Design review of a minibinder against a Burkholderiaceae Sel1 repeat family protein

The starting design was an 88-residue minibinder that rested its first helix and the start of its second against a Sel1 repeat family protein from Burkholderiaceae. All structures and binding outcomes here were computed, not measured.

Target: MNTSDSEILLKAEDALNSGNTRKAIKLLRPLIEKSDPAALFLYAHFSIPASETEVEFDERRIGILRSLNDLGYAPGVYELGICYEIGDLVERDQILSSALYKKAAELGYSKAKLRYGLDLYYGSNGIKTDETLGLAFIKQAADDNVEGAETQWNELKGT

Starting design: SVRPKLKKSYRILMRLLIDMGLQDPLQIVNQIEDSLYEDGKIDKMSDEELQEIVDILNERIDELEDGDYDEEEIKSILEKILEKVKSK

Structure prediction before any mutation:
Amino acid sequence: MNTSDSEILLKAEDALNSGNTRKAIKLLRPLIEKSDPAALFLYAHFSIPASETEVEFDERRIGILRSLNDLGYAPGVYELGICYEIGDLVERDQILSSALYKKAAELGYSKAKLRYGLDLYYGSNGIKTDETLGLAFIKQAADDNVEGAETQWNELKGT
Amino acid sequence: SVRPKLKKSYRILMRLLIDMGLQDPLQIVNQIEDSLYEDGKIDKMSDEELQEIVDILNERIDELEDGDYDEEEIKSILEKILEKVKSK
Repeated sequence: MNTSDSEILLKAEDALNSGNTRKAIKLLRPLIEKSDPAALFLYAHFSIPASETEVEFDERRIGILRSLNDLGYAPGVYELGICYEIGDLVERDQILSSALYKKAAELGYSKAKLRYGLDLYYGSNGIKTDETLGLAFIKQAADDNVEGAETQWNELKGT
Repeated sequence: SVRPKLKKSYRILMRLLIDMGLQDPLQIVNQIEDSLYEDGKIDKMSDEELQEIVDILNERIDELEDGDYDEEEIKSILEKILEKVKSK
């Protein structure tokens, strides 16, 4: 992604924050056509009510998230993990969700460090408990200023 | 109808609780969802009762999104919903 693409992405995000999905789509389309991961990620998070049904949006969103996982785009990997944890867009698969959180955390996504750390600490989502490794991930998330991570670190480090 | 709204509110709330690492409230929400759908309690509740739950969940969502929340209060509110649903 070049500097011009970065400017386009910022404008598209600003348009989305203002509720202007038409402007956002217009800005994103050239980047979507070349499979830019950040553009695909934005496109996964808003619907086009005049142009698609809820089912069509759901199919597009999950298809994009799977593509982002294949590309190793960490925010998309984390998002797909959430979909599998809660059974949104896909059949619930807790083991796969935790594997996706691990992958996103290893790619450097700070939110995923918190989620995977909690899975390890509690043995949640069907994985084997590893409290020491779990606390290490939670600490990293707290150091990264992930919302809620410092509270979790302070609560759990003394146990 | 109310059921799609309820499902949507649960998904949004669960996502927020996951993102914020609020494990105890998340486990209570999981129990409510299991009681409603796996145990079928949703079929024993009126649309008015389900709408009340939607409103309560949406208030928690707003508090979490604003950052002005109390985890113990959220837990208490969710536990009351769980008890109501289980009693059906």

On the binder's first helix, Arg11 formed a salt bridge with target Asp88, and Arg15 formed one with target Glu79, despite lying near the target's like-charged Arg61. Binder Met14 and Ile18 leaned on the target's Ile86 and Ile82, respectively, and Asp19 hydrogen-bonded to its Tyr78. On the second helix, Gln23 hydrogen-bonded to target Arg115 and rested against target Tyr122.

1. The first round combined Q23N and E38D, and the design ranked better. The shorter Asn23 kept the hydrogen bond to target Arg115 but traded packing on the target's Tyr122 for its Leu118 and Gln152. Asp38 made a salt bridge with target Arg92, where Glu38 had had no stable partner. The binder also shifted, bringing more of its first helix onto target Ile86 and breaking the bond from Asp19 to target Tyr78. Both mutations were kept.

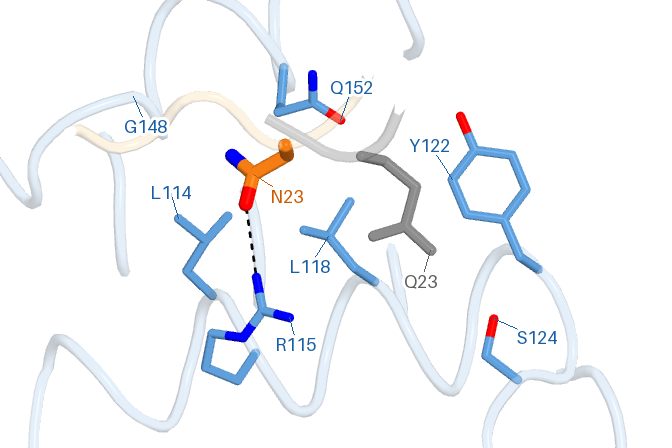
Q23N near target Arg115, Leu118, Tyr122 and Gln152, with the old side chain gray, the new one orange and target residues blue. Dashes in these pictures mark polar contacts in a single prediction; the text goes by what most predictions agree on, which may be fewer bonds.

2. With I18Y and D34Q, the design ranked far worse and could not be placed reliably on the target. Ile18 had nestled against the target's Ile82 and Ile86, where a bulky tyrosine may not fit. Asp34 had paired with target Arg92, a salt bridge that neutral glutamine cannot make. Neither mutation was retained.

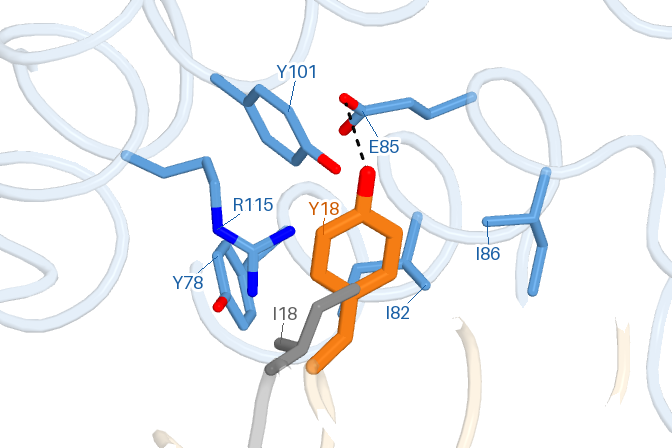
I18Y beside target Ile82, Glu85, Ile86 and Arg115.

3. D19R, G21R and Q27V had a strongly negative predicted effect and were dropped. No dependable binding arrangement emerged. Binder Asp19 and Gly21 had only grazed the target loop around Glu147, and Gln27 had had no steady partner, so lost contacts did not explain the result. Two long arginines may have crowded that loop.

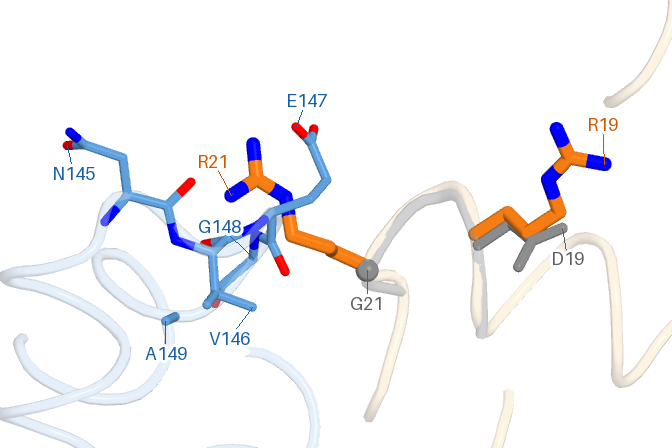
G21R and D19R, laid onto the earlier design's pose, near target Val146, Glu147 and Gly148.

4. M20N, D24N and D34N together ranked higher and were carried forward. Asp24 had sat close to target Glu155, so a neutral amide there plausibly relieved repulsion. Asn34 held target Arg92 through a hydrogen bond instead of a salt bridge, while Asn20, like the methionine before it, only brushed target Glu147. Binder Asn30 also gained a hydrogen bond to target Gln94.

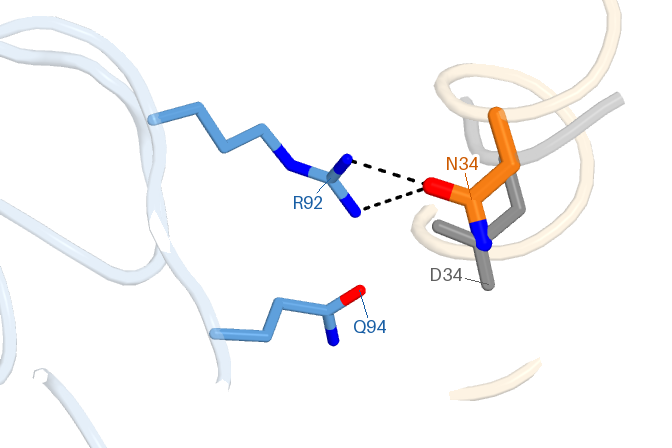
D34N next to target Arg92 and Gln94.

5. Predicted affinity was lower with R11H and N30Q, and the round 4 design remained the best so far. His11 still lay against the target's Ile86 and Asp88, but the salt bridge was gone. Asn30 had hydrogen-bonded to the target's Glu85, Arg92 and Gln94, whereas the longer glutamine hardly engaged them. Binder Asn23 also lost its bond to target Arg115.

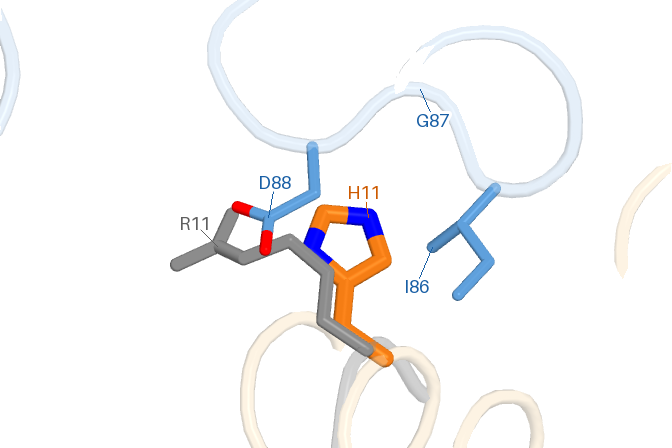
R11H beside target Ile86, Gly87 and Asp88.

6. R15K with N30V was predicted to be strongly deleterious and was set aside. Lys15 kept the positive charge and the packing on target Ile82, yet made no salt bridge to target Glu79, which suggested that arginine's reach or shape mattered. Val30, lacking a polar side chain, gave up the asparagine's hydrogen bonds. The binder shifted, and its Arg11 and Ile18 came off target Ile86.

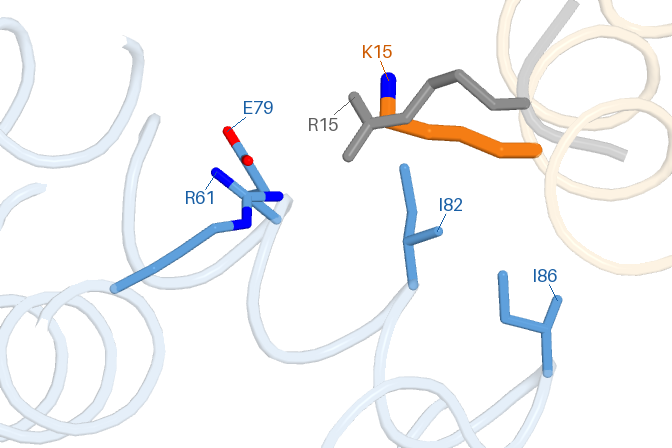
R15K among target Arg61, Glu79, Ile82 and Ile86.

7. The combination of R15I, N20E and N23P ranked far lower, had no trustworthy placement and was discarded. Isoleucine could not replace Arg15's salt bridge to target Glu79, and Glu20 put a negative charge where asparagine had skirted target Glu147. Proline removed the amide that had bonded to target Arg115 and may have strained the binder's second helix. Any of these could have contributed.

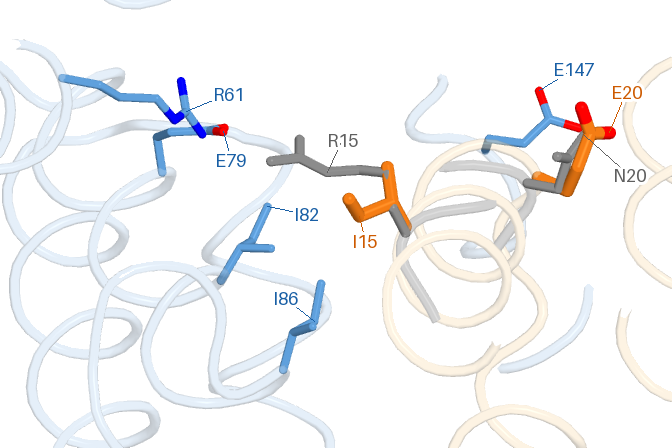
R15I and N20E, laid onto the earlier design's pose, with target Glu79, Ile82 and Glu147.

8. N23Y and Q27R raised predicted affinity and entered the best design so far. Tyr23 gave up the hydrogen bond to target Arg115 but spread across the target's Leu114, Arg115 and Leu118, a largely nonpolar surface suited to a ring. Arg27 lay against target Tyr122 and hydrogen-bonded to it, where glutamine had found no lasting contact. Binder Asn24 gained a bond to target Gln152. The two mutations' shares could not be separated.

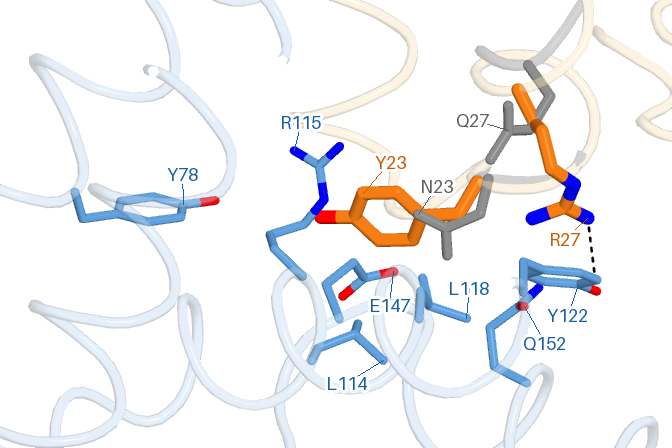
N23Y and Q27R with target Leu114, Arg115, Leu118 and Tyr122.

9. M14K, G21A and Y23F were predicted to be about neutral and were not adopted. Phe23 covered the same target residues as tyrosine, suggesting that the ring mattered more than its hydroxyl. Lys14 kept methionine's packing on target Ile86 and bonded to the backbone of target Glu85, but brought a like charge near target Arg92. Ala21 made firmer contact with target Glu147 than glycine had. Gains and losses may have cancelled.

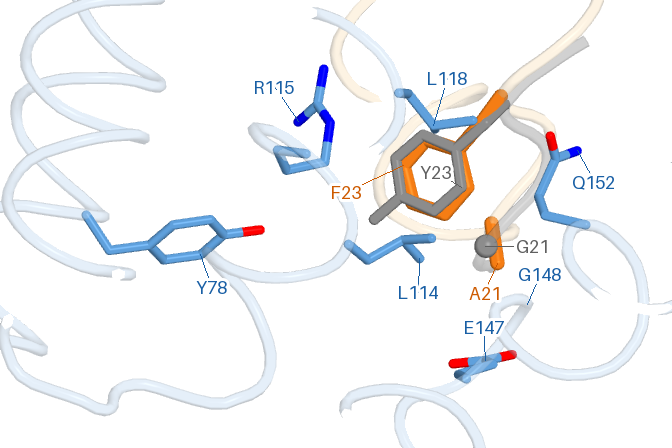
Y23F and G21A with target Leu114, Arg115, Leu118 and Glu147.

10. The design carrying R11L and R15T ranked far worse than that of round 8. Leu11 preserved packing on the target's Ile86 and Asp88, while the short Thr15 left target Ile82 and scarcely reached target Ile86. The salt bridges to the target's Asp88 and Glu79 both vanished, so packing alone seemed insufficient on this acidic surface.

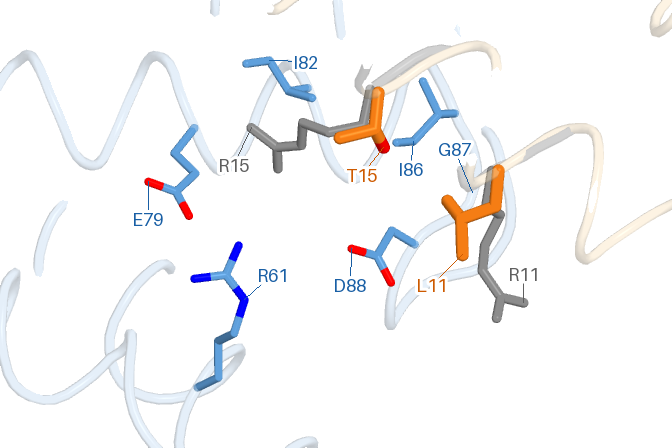
R11L and R15T facing target Glu79, Ile82, Ile86 and Asp88.

11. For Y23E and E33T, the predicted effect was negative, and neither was kept. Glu23 formed a salt bridge with target Arg115 and still touched the target's Leu114 and Leu118. Thr33 hydrogen-bonded to target Arg92, against which Glu33 had only rested. These new polar contacts apparently did not repay the loss of the ring, perhaps because a charge sits poorly against leucines.

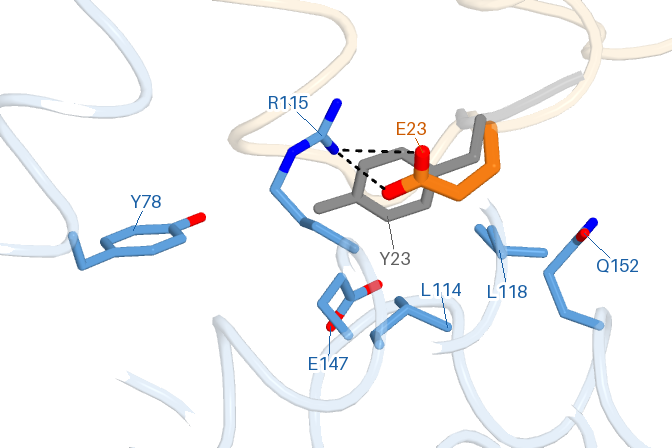
Y23E near target Leu114, Arg115, Leu118 and Gln152.

12. R27F paired with N30Q ranked lower, leaving the best design so far unchanged. Phe27 settled on target Leu118, abandoning the packing and hydrogen bond that arginine had made with target Tyr122. Gln30 bonded to target Glu85 but not to the target's Arg92 or Gln94. As in round 5, the longer amide seemed a poor match for this polar cluster.

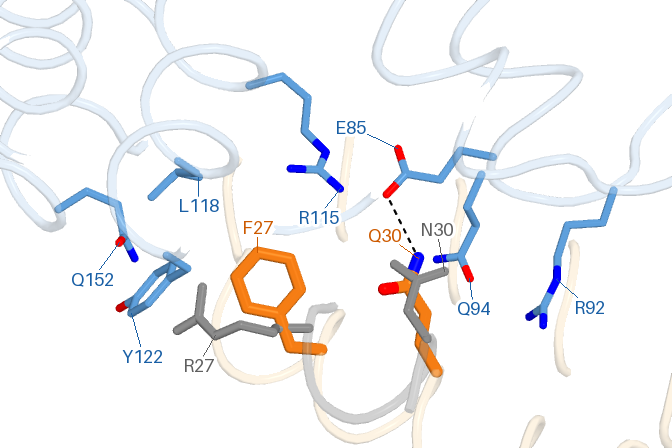
N30Q and R27F with target Glu85, Arg92, Gln94, Leu118 and Tyr122.

13. Predicted affinity fell sharply with R15G and D38M, and both were rejected. Glycine removed the salt bridge to target Glu79 and the packing on target Ile82, and it may have loosened the helix. Met38 found no steady partner, but Asp38 had by then been only skimming target Arg92, making position 15 the likelier cause.

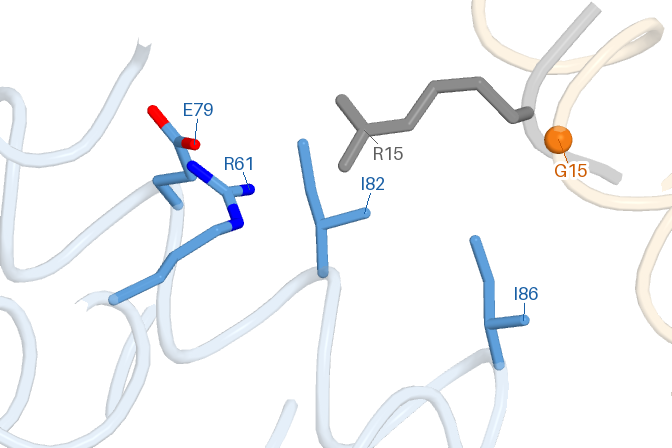
R15G opposite target Arg61, Glu79, Ile82 and Ile86.

14. G21N and L26E were predicted to be deleterious and were not taken forward. Asn21 hydrogen-bonded to target Glu147, which glycine had merely approached. Leu26 had sat loosely by the target's Glu85 and Arg115, and Glu26 paired with the arginine at the price of nearing the like-charged glutamate. Binder Tyr23 lost its packing on target Arg115, and Asn30 its bond to target Gln94, which may have outweighed the gains.

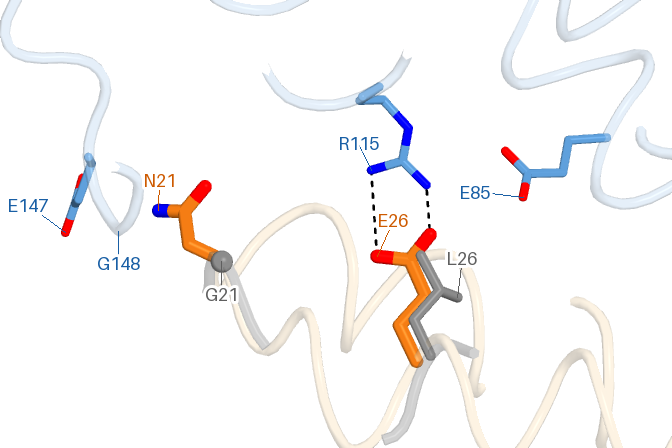
L26E and G21N with target Glu85, Arg115 and Glu147.

15. With N20Q and L26F, the design ranked worse, and neither mutation was kept. Gln20 stayed as marginal to target Glu147 as asparagine had been. Phe26 added packing on the target's Glu85 and Ile86, but binder Asn30 lost its bond to target Glu85 and its packing on target Gln94. As in round 14, a change at position 26 may have disturbed Asn30, one helical turn away.

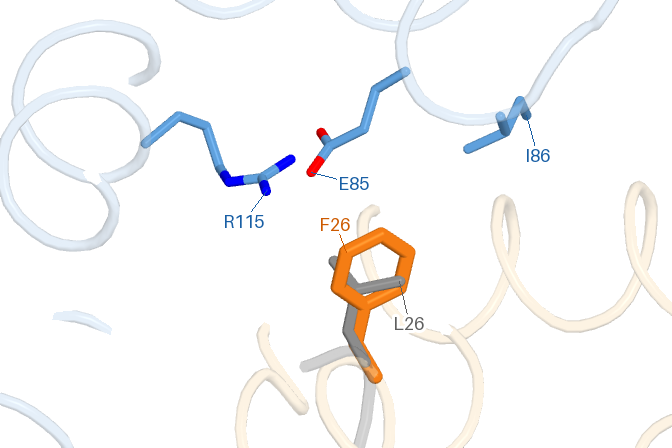
L26F beside target Glu85, Ile86 and Arg115.

The best design overall came from round 8 and carried M20N, Q23Y, D24N, Q27R, D34N and E38D relative to the start. It ranked far better than the starting design, with a confidently predicted interface.

Final design: SVRPKLKKSYRILMRLLIDNGLYNPLRIVNQIENSLYDDGKIDKMSDEELQEIVDILNERIDELEDGDYDEEEIKSILEKILEKVKSK

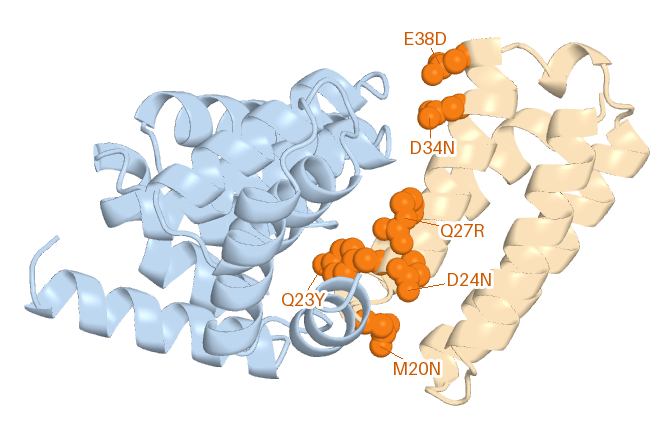
The whole final complex, with the target pale blue, the binder pale orange and side chains that differ from the start as orange spheres.

Mutations always came in groups, so preferences at single positions remained inferences. On the binder's first helix, the predictions favored arginines at 11 and 15, facing the target's Asp88 and Glu79, with Met14 and Ile18 covering its Ile86 and Ile82. Every variant that replaced Arg15, even with lysine, ranked far worse.

On the second helix, the predictions favored an aromatic ring at 23 over the target's Leu114, Arg115 and Leu118, and arginine at 27 against its Tyr122. They also favored small neutral amides: Asn24 by the target's Gln152 and Glu155, Asn30 among its Glu85, Arg92 and Gln94, and Asn34 beside the last two. They weighed against tyrosine at 18, arginines at 19 and 21, proline or glutamate at 23, glutamate or phenylalanine at 26, and glutamine or valine at 30.